The target was a YlbF family regulator from Verrucomicrobiota, possibly a single domain of it.

Target sequence: MTLLAETSAVMTKTRELCAAIAGDEHFSRLQKDVERFLEDDCARLMYKTVHERGEELHQKQHAGIKLAPTEIGEFEAARDELMRNEVASSFLEAQGELEAMQRTIGKYITMTLELGRVPTEGELAESEGGCCGGGGGGGGCCS

Starting minibinder sequence: SEAKFQELVDLVKERGLYTWFSVMVIRFILQKLEEEGLELMSPEERARKRIEIYPLFEIARLHVPMTDEQIEELIDIILQ

All structures and changes in binding described here were predicted by computation rather than measured.

The first trial combined the binder replacements F28I, Q31L and L56M, and predicted binding was reduced. On helix 2, F28 had rested against target E35, L38 and E39; the smaller isoleucine gained V34 but lost E39, while binder L31 made no lasting contact. On helix 3, M56 kept target L38 but not R44. Binder F21 also left target V34 and L38, and this loss of nonpolar packing may have outweighed a new hydrogen bond from binder R27 to target Q31. The starting design remained the parent sequence.

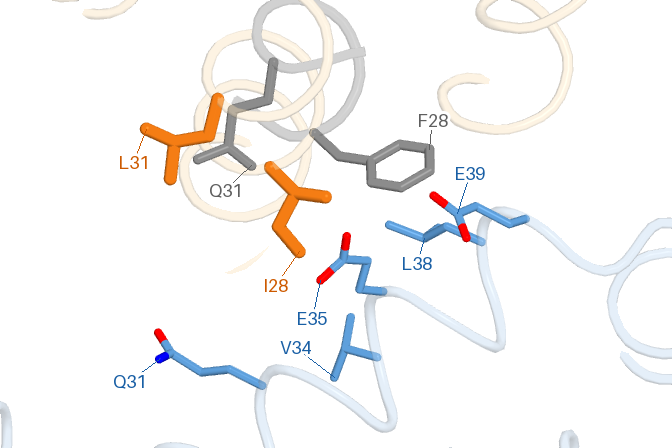
F28I and Q31L beside target V34, E35, L38 and E39, with old side chains in gray, new ones in orange and target residues in blue. Dashes in these pictures mark polar contacts in a single prediction; the discussion ignores those that don't recur across predictions.

S22T, Y54R and L56M were predicted to improve binding and were carried forward. Positions 22 and 54 had no persistent target contact before or after. M56 again touched target L38 without R44, and binder F21 lost L38, so the contacts did not explain the gain.

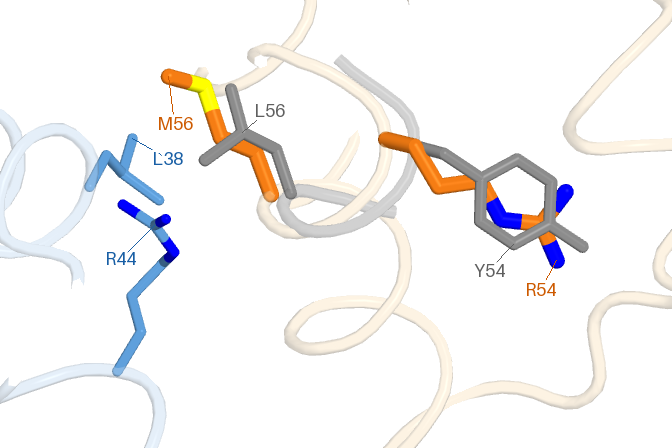
L56M and Y54R with target L38 and R44.

Predicted binding was improved by L17Q and P55S, which both entered the parent sequence. Loop position 17 stayed clear of the target. On helix 3, proline had only leaned against target R44, whereas serine formed a hydrogen bond with it. Binder W20, F21 and M56 also picked up target V34, L38 and R44, respectively, suggesting a closer fit of both helices.

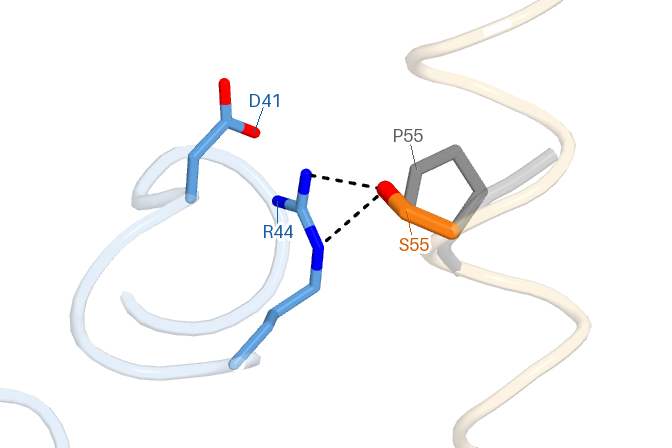
P55S with target D41 and R44.

With W20R, M56Q and L62Q, predicted binding was greatly reduced, and the parent sequence was kept. The indole of W20, on helix 2, had spanned target V34, Q95, L98 and E99; arginine hydrogen-bonded to Q95 and retained L98 but gave up V34 and E99. Q56 traded packing against target L38 for a hydrogen bond to its backbone, and Q62 lost target K48. The new polar bonds apparently did not make up for the hydrophobic surface removed.

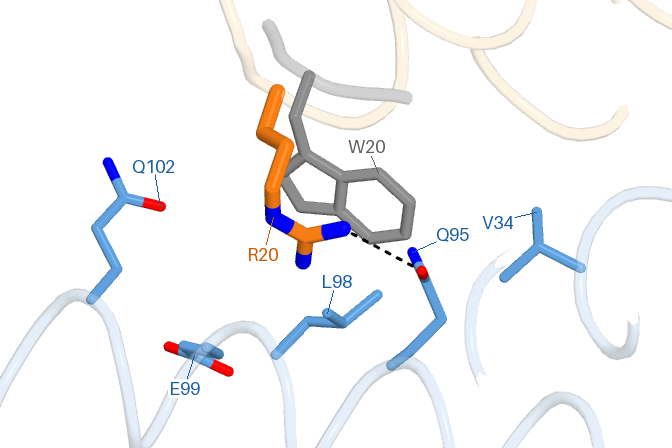
W20R with target V34, Q95, L98 and E99.

F21Y and F28W left predicted binding essentially unchanged and were not adopted. Y21 retained target L38 and F91 but lost V34, while W28 covered the same target residues as phenylalanine, E35, L38 and E39. Elsewhere, binder I59 reached target K48 and binder H63 hydrogen-bonded to target Q95. Larger aromatic side chains thus seemed tolerated at this pair of helix 2 positions.

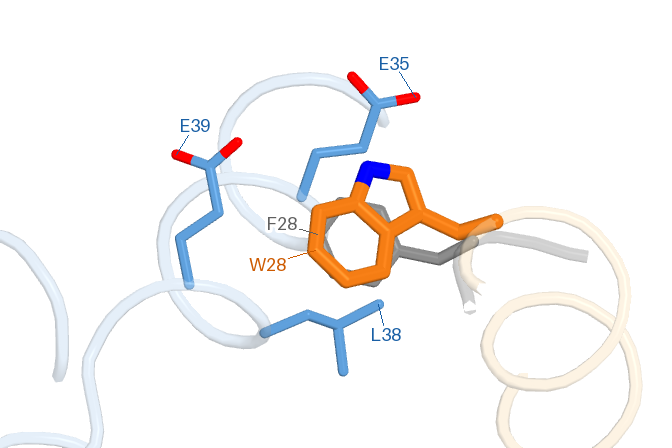
F28W with target E35, L38 and E39.

The next trial, K13A, M24F and R27T, improved predicted binding and supplied a new parent sequence. On helix 2, methionine had contacted target Q31 and V34, and the phenylalanine ring extended that coverage to E35 and L38. Position 13 on helix 1 remained out of contact, T27 shed only a marginal approach to target Q31, and binder E58 now lay against target K48. A broad ring over the exposed valine and leucine was a plausible source of the gain, although F24 was not tested alone.

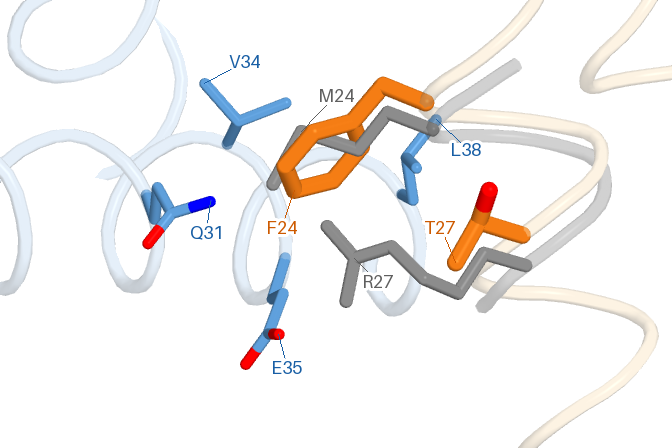
M24F and R27T with target Q31, V34, E35 and L38.

W20F, K32L and S55G were predicted to impair binding severely and were discarded. Of the tryptophan's partners, F20 kept only target L98, and without an indole NH it could not preserve the hydrogen bond that the parent sequence made to target E99. Glycine likewise lacked the hydroxyl that had bonded to target R44. Position 32 only grazed target E39 in either form, so the losses at 20 and 55 were the likelier causes.

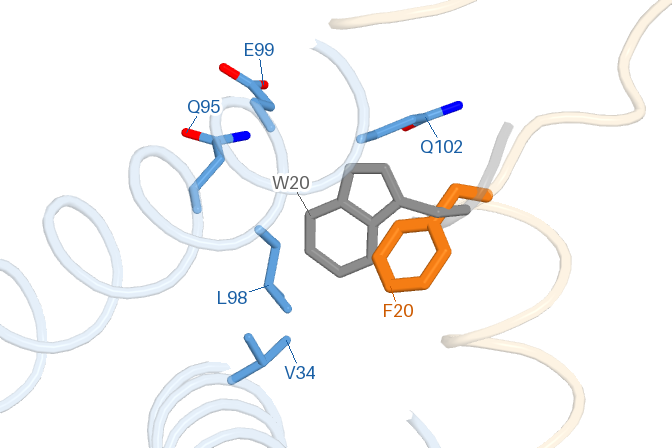
W20F with target V34, Q95, L98 and E99.

Predicted binding fell sharply with F21W, F24G and F28L, which were rejected. The variant could not be placed reliably on the target, so its contacts were unknown. In the parent sequence, all three phenylalanines met target L38 from one face of helix 2. Enlarging one, removing the side chain of another and shrinking the third probably disrupted that shared surface, and glycine may also have destabilized the helix.

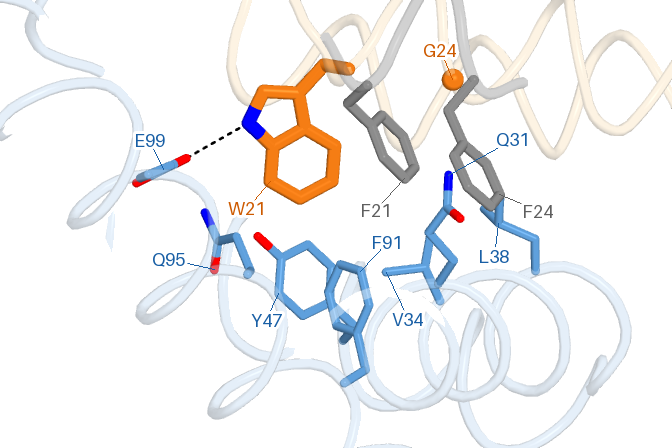
F21W and F24G with target Q31, V34, L38 and F91.

The combination W20F, E58D and I59K greatly reduced predicted binding and was dropped. No dependable binding orientation emerged. Besides removing the indole, it shortened the side chain that had met target K48 and replaced an isoleucine nestled against target F37, R44 and Y47. Lysine there would bring positive charge to a largely nonpolar site beside an arginine, a likely mismatch.

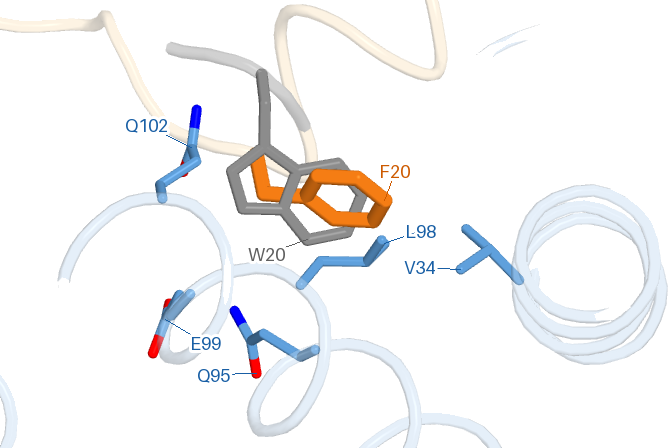
W20F with target V34, Q95, L98 and E99.

F21Y, F24H and I59F produced a large reduction in predicted binding, so the parent sequence stood. Y21 held only target L38, losing V34 and F91, and the smaller, more polar H24 no longer reached L38. F59 kept the isoleucine's partners, but binder M56 and E58 lost target R44 and K48, perhaps because the ring displaced helix 3. Since F21Y had been tolerated in an earlier background, suspicion fell more on the other replacements or on the combination.

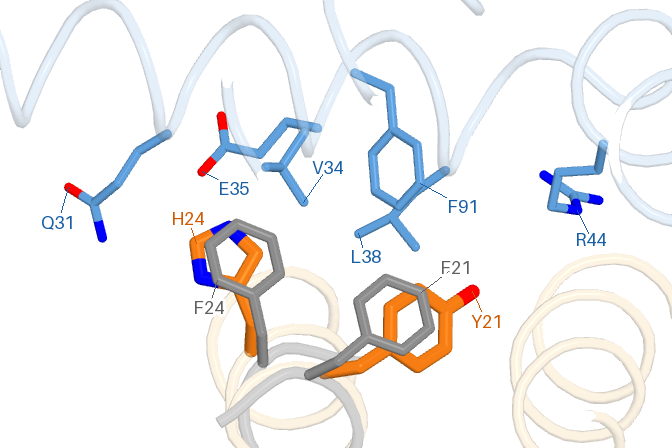
F24H and F21Y with target Q31, V34, L38 and F91.

F24Y, S55D and I59L were predicted to impair binding substantially and were not retained. Y24 preserved the phenylalanine's packing and added hydrogen bonds to target E35 and the backbone of target Q31. Helix 3 fared less well: D55 lost the bond to target R44 despite its complementary charge, L59 lost target F37 and Y47, and binder M56 lost target L38 and R44. The branching of isoleucine may therefore have mattered as well as its hydrophobicity.

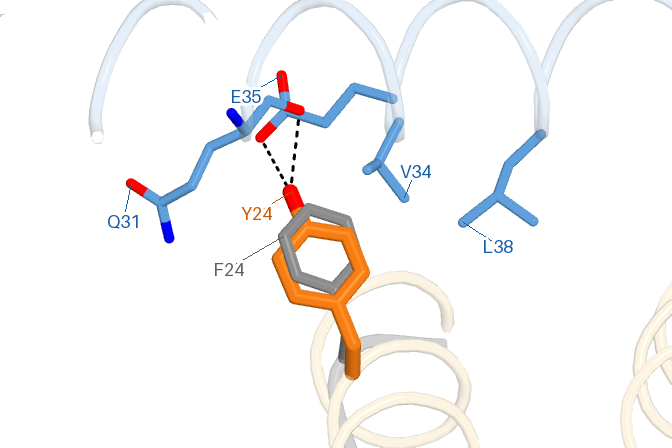
F24Y with target Q31, V34, E35 and L38.

After F21L, E58R and H63N, predicted binding was much reduced, and the variant was set aside. Leucine made only glancing contacts where phenylalanine had fitted among target V34, L38 and F91. R58 placed a positive charge near target K48, and repulsion may explain why binder L62 also lost target K48 and H51. N63 exchanged the histidine's hydrogen bond to target Y47 for bonds to Q95 and E99, which did not rescue the design.

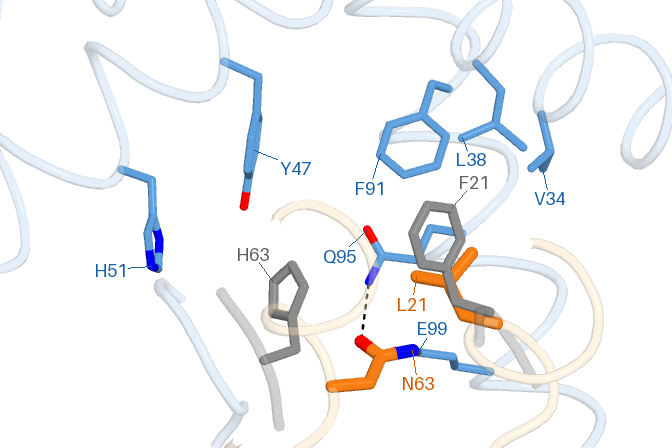
F21L and H63N with target V34, L38, Y47, F91, Q95 and E99.

F28M and L62F reduced predicted binding, leaving the parent sequence in place. Methionine retained target E35 and L38 but, like isoleucine earlier, missed E39, which both aromatic residues had reached. F62 added target E52 to the leucine's partners, Y47, K48 and H51, while binder E58 lost K48. Wider contact at position 62 was not enough to improve this pairing.

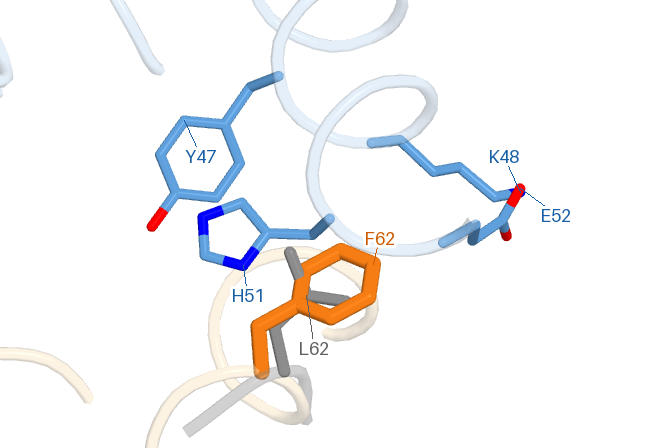
L62F with target Y47, K48, H51 and E52.

A steep drop in predicted binding followed F24Y, M56D and L62I, and none was kept. Y24 again bonded to the backbone of target Q31 but now packed only against V34 and L38. D56 formed a salt bridge with target R44 at the expense of L38, and I62 lost target K48. Binder V25 also left target L38, and the bond from binder W20 to target E99 disappeared. As with glutamine at position 56, a polar interaction seemed a poor substitute for covering the target leucine.

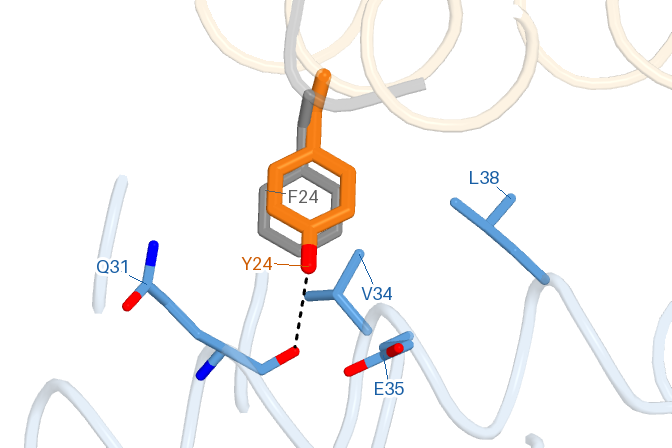
F24Y with target Q31, V34, E35 and L38.

K32Q, I59Q and L62A were predicted to impair binding heavily and were abandoned. The modelled placement was too uncertain to assign contacts. K32 had scarcely met the target, but I59 and L62 had flanked target Y47. Making one polar and truncating the other probably removed much of the hydrophobic support for helix 3.

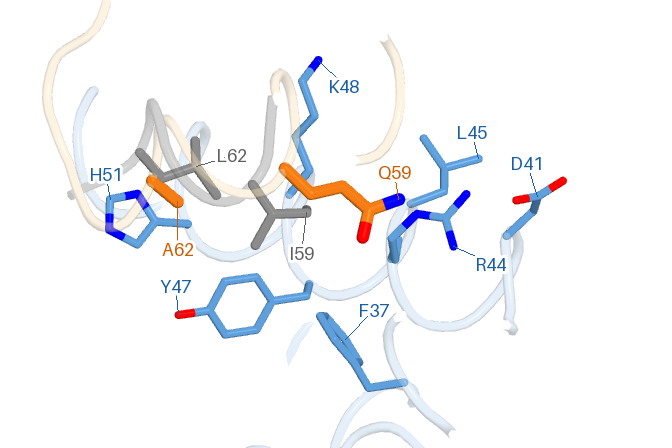
I59Q and L62A near target F37, R44, Y47, K48 and H51, with the variant laid onto the earlier design's pose.

Predicted binding was greatly reduced by W20I, V25I and L62K, which yielded no trustworthy arrangement of the complex and were rejected. Isoleucine lacked the tryptophan's reach and hydrogen-bond donor, I25 added bulk where valine had touched target L38, and K62 would put a like charge beside target K48. Any of these could have contributed.

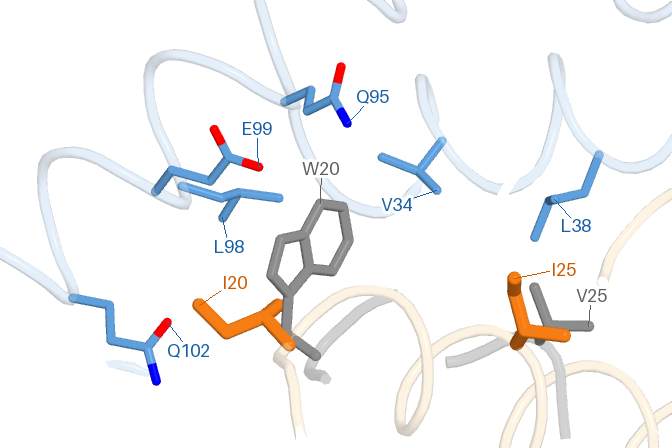
W20I and V25I with target V34, L38, Q95, L98 and E99.

The best design overall carried K13A, L17Q, S22T, M24F, R27T, Y54R, P55S and L56M. Its interface was modelled with confidence, and its predicted binding was greatly improved over the start.

Final sequence: SEAKFQELVDLVAERGQYTWFTVFVITFILQKLEEEGLELMSPEERARKRIEIRSMFEIARLHVPMTDEQIEELIDIILQ

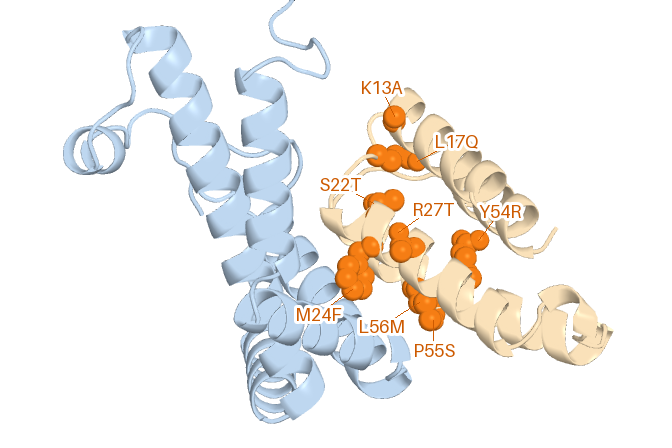
The final complex, with the target in pale blue, the binder in pale orange and side chains that differ from the start as orange spheres.

The predictions favored a largely hydrophobic binder face built from two helices, although the grouped replacements left individual preferences as inferences. On helix 2, they favored tryptophan at 20, spanning target V34, Q95 and L98 and bonding to E99, with aromatic rings at 21, 24 and 28 and valine at 25 around target L38. On helix 3, they favored serine at 55 to bond with target R44, a nonpolar side chain at 56, isoleucine at 59 against target F37 and Y47, and leucine at 62 against target Y47, K48 and H51. Glutamate at 58 beside target K48 and histidine at 63, bonded to target Y47, completed the face. The predictions argued against shrinking the aromatic residues, placing positive charge near target R44 or K48, and trading nonpolar packing for new hydrogen bonds or salt bridges.